# Redesigning a three-helix minibinder against a fungal tRNA deaminase

The target is tRNA(adenine(34)) deaminase from Eurotiomycetidae, a group of fungi. Enzymes of this family convert adenosine to inosine at the wobble position of tRNA. The sequence used here may be one domain of the protein.

Target sequence: MEQNSPGIRFANDAQKHAFFMKKALDMGEEALASGETPVGCVLVHNDEVIGSGMNDTNKSMNGTRHAEFLAIEEVLRSHPRSIFRETDLYVTVEPCIMCASALRQYQIRHVYFGCANERFGGTGGVLKLHSDPGIDPPYGLTGGLFRKEAIMLLRRFYIQENERAPNPKPKKDRELKDDDFGDVGAGMEFAGMLPRP

The binder is a 77-residue minibinder made of three helices.

Starting design: MSKVIKIMIKLFEKFLRLMDETDDDDDEEAEEIYEAFVEKLKEYSKKDPELTPDELEQMKYAAGFMEFLLEERRAKR

Folding the sequences together gives this model.
Amino acid sequence: MEQNSPGIRFANDAQKHAFFMKKALDMGEEALASGETPVGCVLVHNDEVIGSGMNDTNKSMNGTRHAEFLAIEEVLRSHPRSIFRETDLYVTVEPCIMCASALRQYQIRHVYFGCANERFGGTGGVLKLHSDPGIDPPYGLTGGLFRKEAIMLLRRFYIQENERAPNPKPKKDRELKDDDFGDVGAGMEFAGMLPRP
Amino acid sequence: MSKVIKIMIKLFEKFLRLMDETDDDDDEEAEEIYEAFVEKLKEYSKKDPELTPDELEQMKYAAGFMEFLLEERRAKR
């Protein structure tokens, strides 16, 4: 019986990760164009996107909408919760504390991210919720995928916000240094960058 | 990490655990936790200095997701 798969095939893991990180970055670009913090993400199961999200100004009754949670919501509408055990997250910025906690309880398989979240990262930036001792099993983590591109998205966002201010602040050193592109857990040394969840 | 944010994280985690169950008693408890979470969020939005603006934003993200889960549970009944 012929395979009924959608037909995306990757020569290796690096090609796969690049493909899905680019999709996350494209969503981050779309968020940036809408004036949102440029966080975009996709949830991937069996090499297919089953949910996606970007930061959105629309509010719920007592909350606001966030990229990772919107992607999770899309998956939950059409799939059992257990699918997360075989699902990977690709996201432009390290998940925030609340998202990292939810991802752990849903037992996400692996998280791939672009740049660190120095202010509220839940997977190395501020806390290590993906691996701390707890009831739920830890999940895999890989950072630095298209890190420079992810940082530049955030930098473009902050430049736009500064240029809108009545008294724009003086330009800071915004050029990235090569030694700022390190491994997961070392990303708290970005000079002058202010990542957003 | 402030004590307030740690308490809010624990409430969120308990809420998520309850929403993983299918028991009607768990639904009532989950709604109570959501309302307690929102009450604290509103309280700390008005007070200097228990939560920073960024921490408040994180709590609002969680509140939005909790609302989604409650709405989905009600729609399936």

Helices 1 and 3 make most of the contact. On helix 1, the binder's Phe12 and Leu16 lie against the target's Phe69, Met98, Ala102 and Gln105. On helix 3, the binder's Phe65 and Phe68 cover a target helix running from Phe69 to Arg77. Charged pairs sit around these greasy patches: binder Asp20 with target Arg81, binder Arg17 with target Asp136, and binder Asp54 with target Arg119. Helix 2 adds a few contacts, including a hydrogen bond from Tyr34 to the target's Asn62.

Each round changes one or more binder residues in the best design so far. Structures and outcomes alike are computed, not measured, so real binding could turn out differently.

Round 1. The changes are Asp54Glu, Glu57Asp and Lys60Met, all on helix 3. Asp54 pairs with the target's Arg119 and packs against Phe120, Glu57 makes slight contact with Thr64, and Lys60 lies on Gly63 and Thr64, with a hydrogen bond between its backbone and Thr64's. As far as binding the target goes, the trio is predicted to be detrimental, and the starting design remains the best so far. Glu54 now leans on the target's Leu194, Asp57 has no lasting contact, and Met60 only grazes Thr64. Nearby, Glu67 loses hydrogen bonds to the target's Ser60 and Met61. A thinner set of polar contacts may be the reason, but the three changes can't be separated.

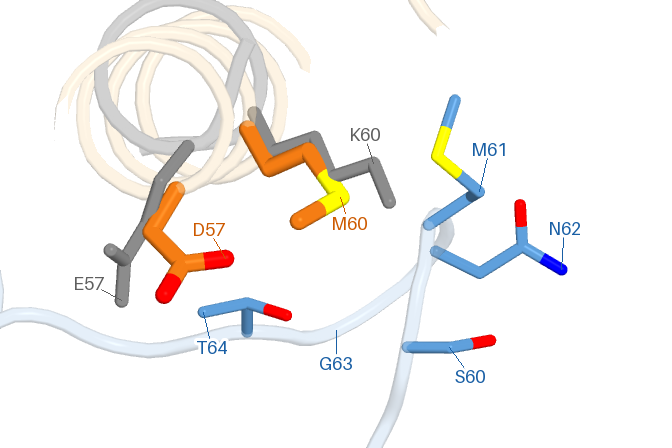
Lys60Met and Glu57Asp beside the target's Ser60 to Thr64, with the old side chains gray, the new ones orange and the target's residues blue. In every panel, a dashed line is a polar contact in that particular model; some don't hold up in repeat predictions, and the text doesn't count them.

Round 2. Glu67Asn and Phe68Gln are neighbors near the end of helix 3. Glu67 hydrogen-bonds to the target's Ser60 and to the backbone of Met61 and Asn62, while Phe68 packs on Glu73, Leu76 and Arg77. Glu67Asn with Phe68Gln, compared with the best design so far, is predicted to reduce affinity for the target by a large margin, so neither is kept. The binder shifts in the model. Asn67 loses its hold, and Gln68 ends up near Asn62 and Thr64 instead. Swapping an aromatic ring for a polar amide probably costs greasy contact at Leu76, though the Glu67 change may contribute.

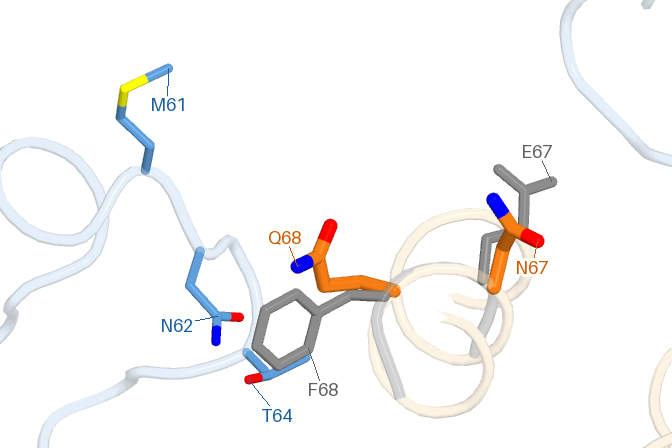
Glu67Asn and Phe68Gln near the target's Met61, Asn62 and Thr64, with the old binder laid onto the new pose.

Round 3. Phe12Asn is on helix 1 and Tyr61Val on helix 3. Phe12 fills a space between the target's Phe69, Met98 and Ala102, and Tyr61 packs on Thr64, His66 and Phe69. The outcome of Phe12Asn plus Tyr61Val is a large predicted loss of binding to the target, and the design is left unchanged. Asn12 keeps only Met98, while Val61 still touches everything Tyr61 did. That makes the small, polar asparagine in a nonpolar spot the likelier culprit, but the pair was never split.

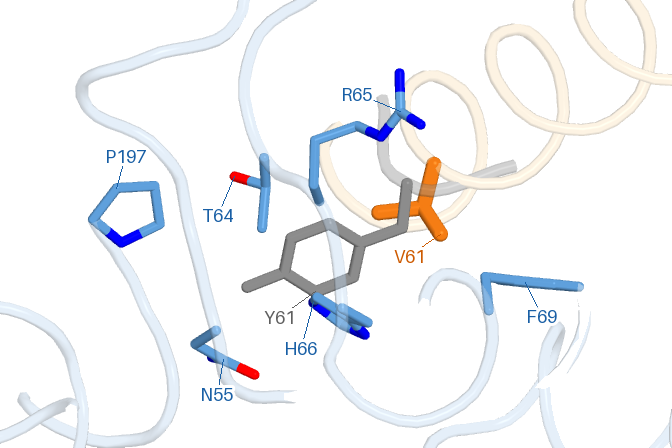
Tyr61Val beside the target's Thr64, Arg65, His66 and Phe69, with Asn55 and Pro197 also drawn.

Round 4. Asp20Met, Lys60Ala and Glu67Lys come together. Asp20, on helix 1, forms a salt bridge with the target's Arg81. Lys60 rests on Gly63 and Thr64, and Glu67 bonds to Ser60, Met61 and Asn62. The complex formed by the target and the binder bearing all three is likely much looser than with the best design so far, which stays in place. Met20 still packs on Arg81 and adds Gln105 and Tyr106, but Ala60 hardly meets Thr64, Lys67 has no steady partner, and the whole pose moves. Reversing the charge at position 67 may be part of the cause, since the lysine recovers none of glutamate's hydrogen bonds.

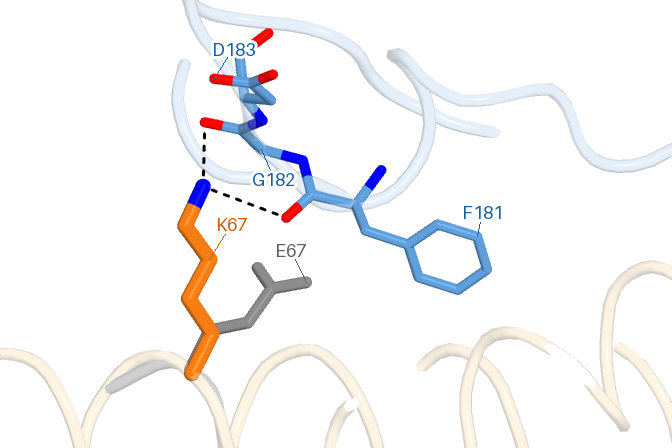
Glu67Lys near the target's Phe181, Gly182 and Asp183, with the old binder laid onto the new pose.

Round 5. Phe65Gly, Glu67Arg and Phe68Val all fall on helix 3. Phe65 is buried among the target's Phe69, Ile72, Glu73, Leu76 and Tyr106; Phe68 covers Glu73, Leu76 and Arg77; Glu67 holds Ser60, Met61 and Asn62. In log form, this variant is a binder likely far looser than the best design so far, and it is dropped. The model finds no placement reliable enough to read new contacts from. Glycine has no side chain to replace Phe65's ring, which may matter most, but that is a guess among three changes.

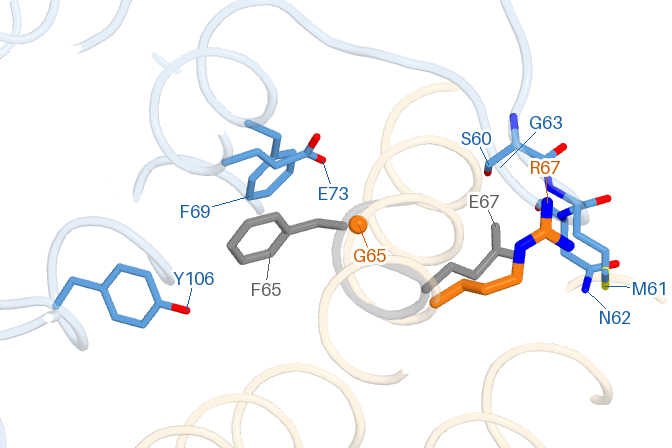
Glu67Arg and Phe65Gly near the target's Met61, Asn62, Phe69, Glu73 and Tyr106, with the variant laid onto the earlier design's pose.

Round 6. Asp20Trp, Tyr34Leu and Lys60Glu touch all three helices. Asp20 pairs with the target's Arg81, Tyr34 hydrogen-bonds to Asn62, and Lys60 sits on Gly63 and Thr64. As far as binding the target goes, the set is predicted to be strongly detrimental, and the starting design is still the one to beat. No dependable pose comes out, so the contacts can't show which change does the damage.

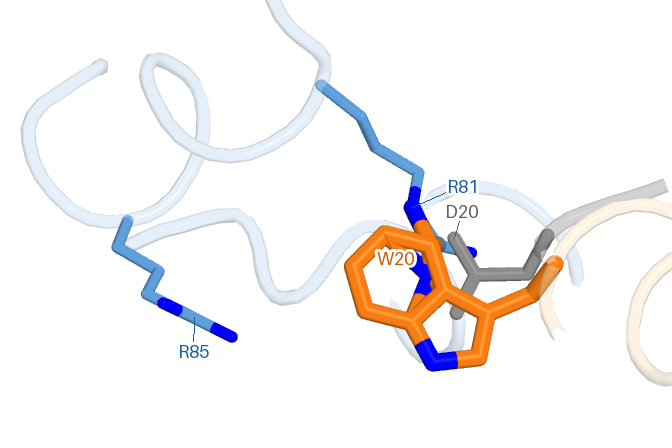
Asp20Trp beside the target's Arg81 and Arg85.

Round 7. Lys42Glu is on helix 2, where the lysine only brushes the target's Asn62. Phe68Ala returns to the ring that packs on Glu73, Leu76 and Arg77. Lys42Glu with Phe68Ala, compared with the best design so far, is predicted to reduce affinity for the target greatly, and both changes are discarded. Glu42 has no steady contact, and Ala68 barely reaches Arg65 and Glu73. Because Lys42 contributed so little, the lost bulk at position 68 is the more plausible reason.

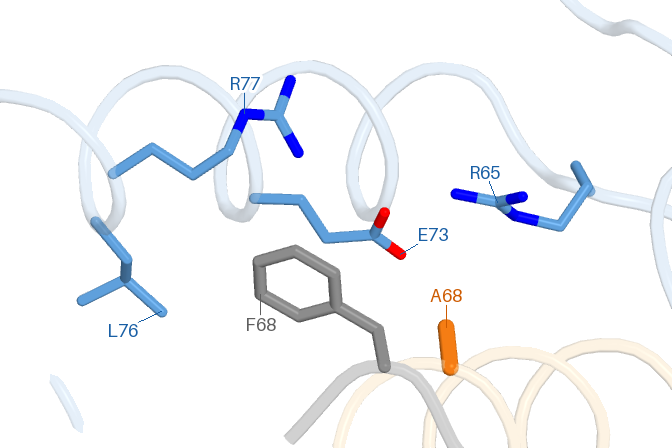
Phe68Ala beside the target's Arg65, Glu73, Leu76 and Arg77.

Round 8. Ile5Phe is near the start of helix 1, where the isoleucine has no steady contact with the target. Met59Glu is on helix 3, where the methionine packs on Met98. The outcome of Ile5Phe plus Met59Glu is a predicted gain in binding to the target, and the pair is carried forward as the new best design. Phe5 now packs on the target's Ile97 and Met98, while Glu59 barely meets Met98. Elsewhere, the side chain of Gln58 hydrogen-bonds to the backbone of Met98, and Lys42 bonds to Asn62. A large nonpolar ring on a nonpolar patch is a reasonable explanation, although Met59Glu came with it.

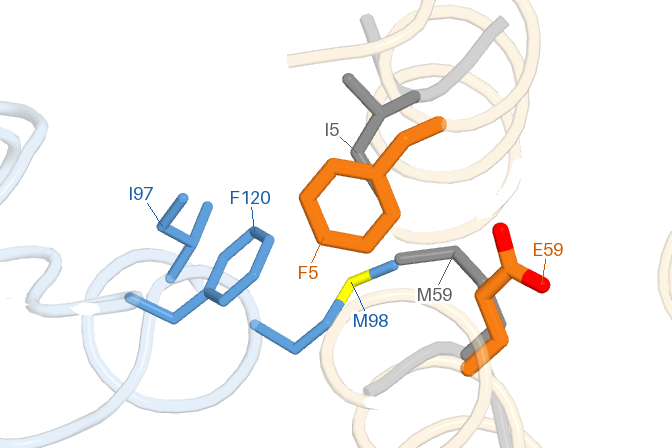
Ile5Phe and Met59Glu beside the target's Ile97, Met98 and Phe120.

Round 9. Glu55Asn and Phe68Tyr are both on helix 3. Glu55 packs on the target's Phe120, and Phe68 on Glu73, Leu76 and Arg77. The complex formed by the target and the binder bearing both is likely far looser than with the best design so far, so the Round 8 design stands. Asn55 lets go of Phe120. Tyr68 hydrogen-bonds to the backbone of Glu73 but no longer packs on Leu76 or Arg77. The added hydroxyl may suit this greasy surface poorly, though Glu55Asn could share the blame.

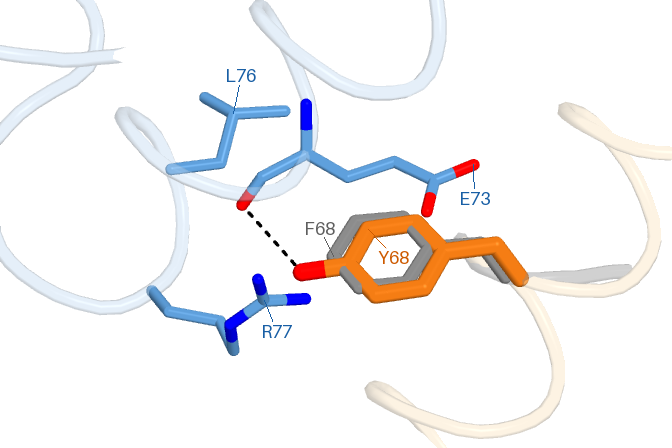
Phe68Tyr beside the target's Glu73, Leu76 and Arg77.

Round 10. Leu16Asp is on helix 1, where the leucine packs on the target's Ala102 and Gln105. Asp54Met is on helix 3, where the aspartate pairs with Arg119 and touches Phe120. The log entry for this pair would read: binder likely much looser than the best design so far. Neither change is adopted. The model offers no clear pose. One swap places a charge where a nonpolar side chain sat and the other removes a charge facing an arginine, so either could plausibly hurt.

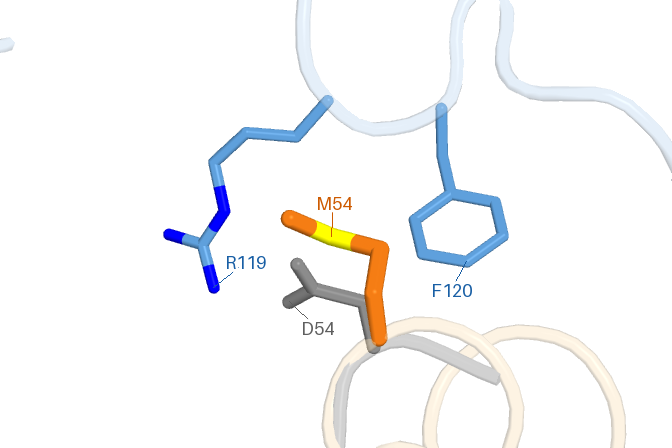
Asp54Met near the target's Arg119 and Phe120, with the variant laid onto the earlier design's pose.

Round 11. Ile9Leu and Glu13Asn are on helix 1, and Tyr61Ala is on helix 3. Ile9 packs on the target's Ile97 and Met98. Glu13 hydrogen-bonds to Ser101, and its backbone bonds to Gln105. Tyr61 bonds to Asn55 and packs on Thr64, Arg65, His66 and Phe69. As far as binding the target goes, the three together are predicted to be beneficial, and they become part of the best design so far. Leu9 keeps the same neighbors, Asn13 now bonds to both Ser101 and Gln105, and Ala61 retains His66 and Phe69. Asparagine's uncharged amide may suit those two polar partners better than a carboxylate, but the share of each change is unknown.

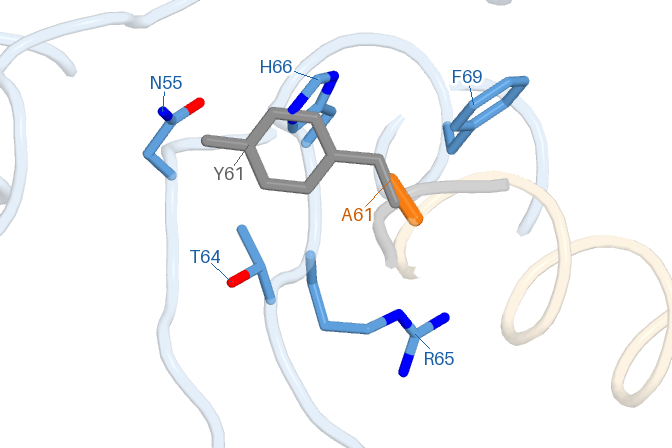
Tyr61Ala beside the target's Asn55, Thr64, Arg65, His66 and Phe69.

Round 12. Phe12Tyr and Asn13His are adjacent on helix 1. Phe12 packs on the target's Phe69, Met98 and Ala102, while Asn13 bonds to Ser101 and Gln105. Phe12Tyr with Asn13His, compared with the best design so far, is predicted to reduce affinity for the target, and the Round 11 design holds its place. Tyr12 gains a hydrogen bond to the backbone of Met98 but leaves Phe69 and Ala102; His13 keeps Ser101 and loses Gln105. A polar hydroxyl in a mostly nonpolar spot is one likely reason, and the lost bonds to Gln105 another.

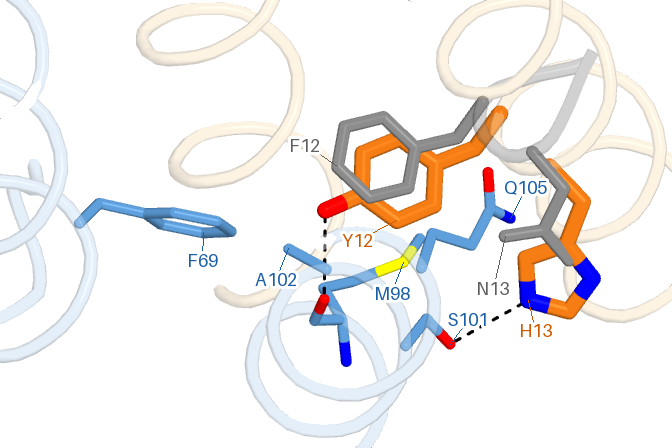
Phe12Tyr and Asn13His beside the target's Phe69, Met98, Ser101, Ala102 and Gln105.

Round 13. Ala62Met and Phe65Ile are on helix 3. Ala62 fits against the target's Met98, and Phe65 packs among Phe69, Ile72, Glu73 and Tyr106. The outcome of Ala62Met plus Phe65Ile is a large predicted loss of binding to the target, and nothing is carried over. The pose is too uncertain to read. Isoleucine is nonpolar but lacks phenylalanine's ring, and methionine is much bulkier than alanine, so both are suspects.

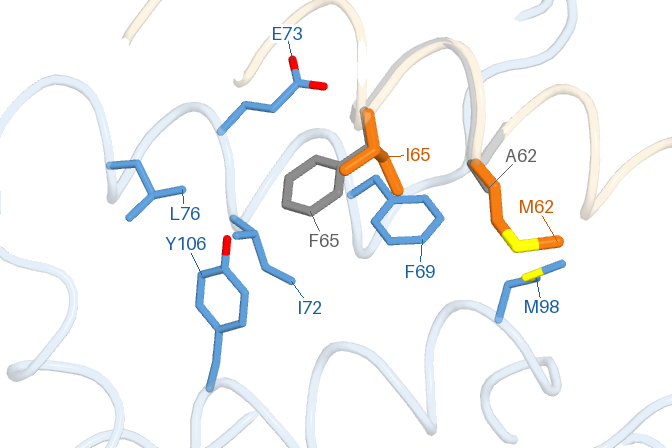
Phe65Ile and Ala62Met near the target's Phe69, Ile72, Met98 and Tyr106, with the variant laid onto the earlier design's pose.

Round 14. Phe12Asn, Asp54Glu and Phe65Tyr are combined. Phe12 packs on the target's Phe69, Met98 and Ala102, Asp54 pairs with Arg119, and Phe65 sits among Phe69, Ile72, Glu73 and Tyr106. The complex formed by the target and the binder bearing these changes is likely far looser than with the best design so far, which is retained. Again there is no trustworthy pose. Two of the three swaps bring polarity to largely nonpolar sites, a plausible cause that the model can't confirm.

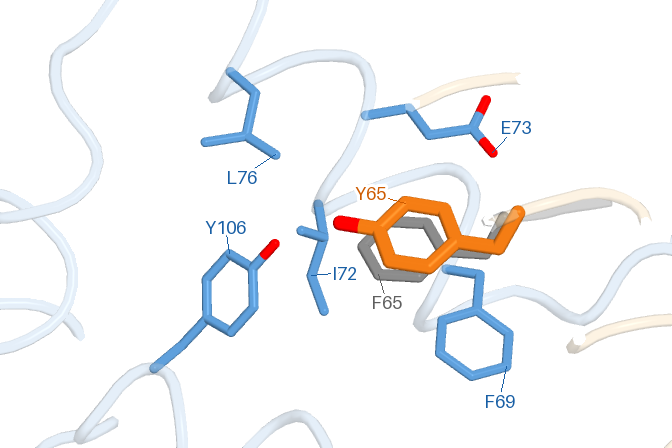
Phe65Tyr near the target's Phe69, Ile72, Glu73, Leu76 and Tyr106, with the variant laid onto the earlier design's pose.

Round 15. Asp20Phe, Ser45Ala and Asp54Glu span the three helices. Asp20 pairs with the target's Arg81, Ser45 has no steady contact, and Asp54 pairs with Arg119 while packing on Phe120. Logged plainly, this is a binder likely on par with the best design so far, and the earlier design is kept. Phe20 packs on Arg81, Gln105 and Tyr106, Ala45 still touches nothing steadily, and Glu54 keeps Phe120 without the salt bridge. The new aromatic packing may offset the lost charge pairs.

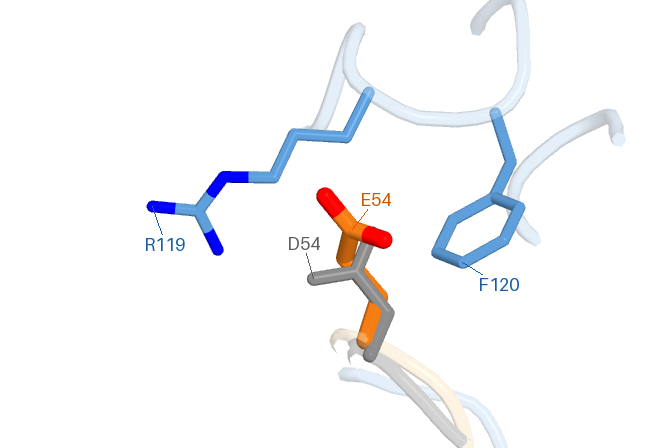
Asp54Glu beside the target's Arg119 and Phe120.

Round 16. Asp20Tyr is on helix 1, and Phe65Met and Leu69Asn are on helix 3. Asp20 pairs with the target's Arg81, Phe65 packs on Phe69, Ile72, Glu73 and Tyr106, and Leu69 just touches Leu76 and Tyr106. As far as binding the target goes, the combination is predicted to be severely detrimental, so it goes no further. The model settles on no firm pose. Losing the ring at position 65 could explain it, but the contacts neither show this nor rule out the other two.

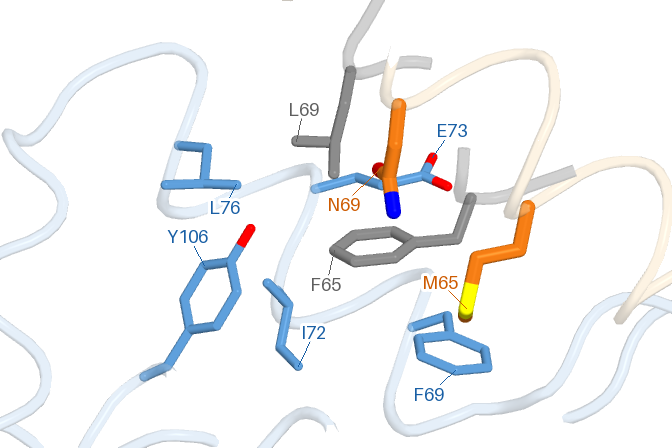
Phe65Met and Leu69Asn near the target's Phe69, Ile72, Leu76 and Tyr106, with the variant laid onto the earlier design's pose.

Round 17. Arg17Tyr is on helix 1, where the arginine forms a salt bridge with the target's Asp136 and packs on Gln105. Phe65Ile is on helix 3, at the site facing Phe69, Ile72, Glu73 and Tyr106. Arg17Tyr with Phe65Ile, compared with the best design so far, is predicted to reduce affinity for the target sharply, and both are set aside. No pose can be relied on. Tyrosine lacks the positive charge that faced Asp136, and isoleucine lacks an aromatic ring; either loss might be responsible.

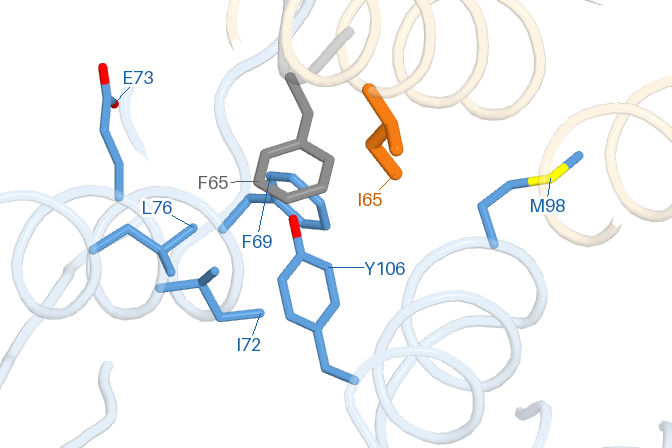
Phe65Ile near the target's Phe69, Ile72, Glu73, Met98 and Tyr106, with Leu76 also drawn.

Round 18. Met8Asn and Leu16Tyr are on helix 1, and Phe65Met is on helix 3. Met8 makes slight contact with the target's Met98, Leu16 packs on Ala102 and Gln105, and Phe65 on Phe69, Ile72, Glu73 and Tyr106. The outcome of the three together is a large predicted loss of binding to the target, and the Round 11 design remains the best. Yet Asn8 still grazes Met98, Tyr16 adds Tyr106 to its neighbors, and Met65 touches the same residues as Phe65. The backbone bond from Arg17 to Gln105 is gone, but the contacts don't account for so large a drop.

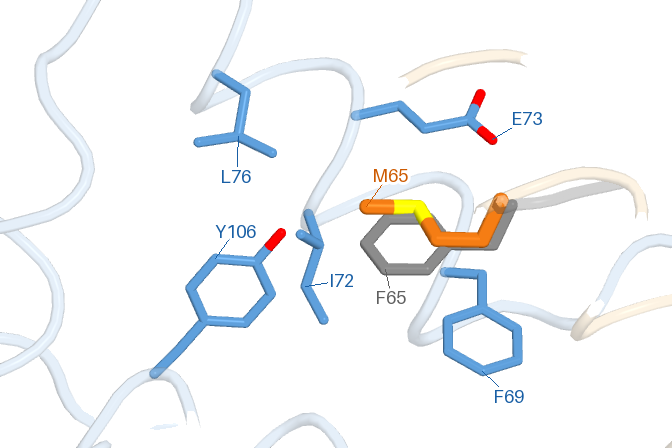
Phe65Met beside the target's Phe69, Ile72, Glu73, Leu76 and Tyr106.

The overall best is therefore the Round 11 design, predicted to bind better than the start. It carries Ile5Phe, Ile9Leu, Glu13Asn, Met59Glu and Tyr61Ala.

Final design: MSKVFKIMLKLFNKFLRLMDETDDDDDEEAEEIYEAFVEKLKEYSKKDPELTPDELEQEKAAAGFMEFLLEERRAKR

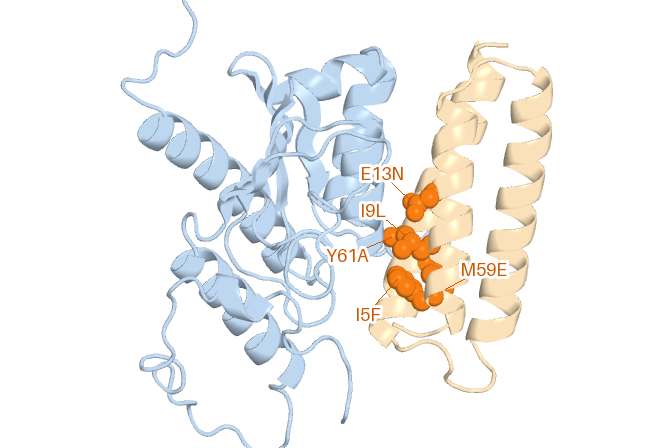
The whole final complex, with the target pale blue, the binder pale orange, and the side chains that differ from the start shown as orange spheres.

What does this target want from a binder? Above all, the predictions favor nonpolar and mostly aromatic side chains over its greasy helices. Position 65 faces Phe69, Ile72, Glu73 and Tyr106, and every set that replaced its phenylalanine, whether with glycine, isoleucine, tyrosine or methionine, fell far behind. Position 68 tells a similar story with glutamine, valine, alanine and tyrosine. Position 12 also favors phenylalanine over asparagine or tyrosine. These changes always had company, so the pattern is persuasive rather than proven.

Along the rest of helix 1, the predictions favor phenylalanine at 5 and leucine at 9 against Ile97 and Met98, leucine at 16 against Ala102 and Gln105, and asparagine at 13, where it can bond to Ser101 and Gln105. On helix 3, a small alanine at 61 is accepted beside His66 and Phe69, and alanine at 62 is best left alone beside Met98.

The charged rim is less clear-cut. Aspartate at 20 and 54 suits Arg81 and Arg119, yet phenylalanine at 20 with glutamate at 54 came out even, so neither salt bridge looks indispensable. Arg17 facing Asp136 is worth keeping, though only one replacement was tried, alongside a change at 65. Replacing Lys60 or Glu67 never helped in any combination, but the final model shows no notable contact from either, so their role remains uncertain.

The main things to avoid are polar or shrunken side chains at 12, 65 and 68, and a charge at 16. Contacts alone are an imperfect guide: a variant can keep nearly all of them and still be predicted to bind far worse.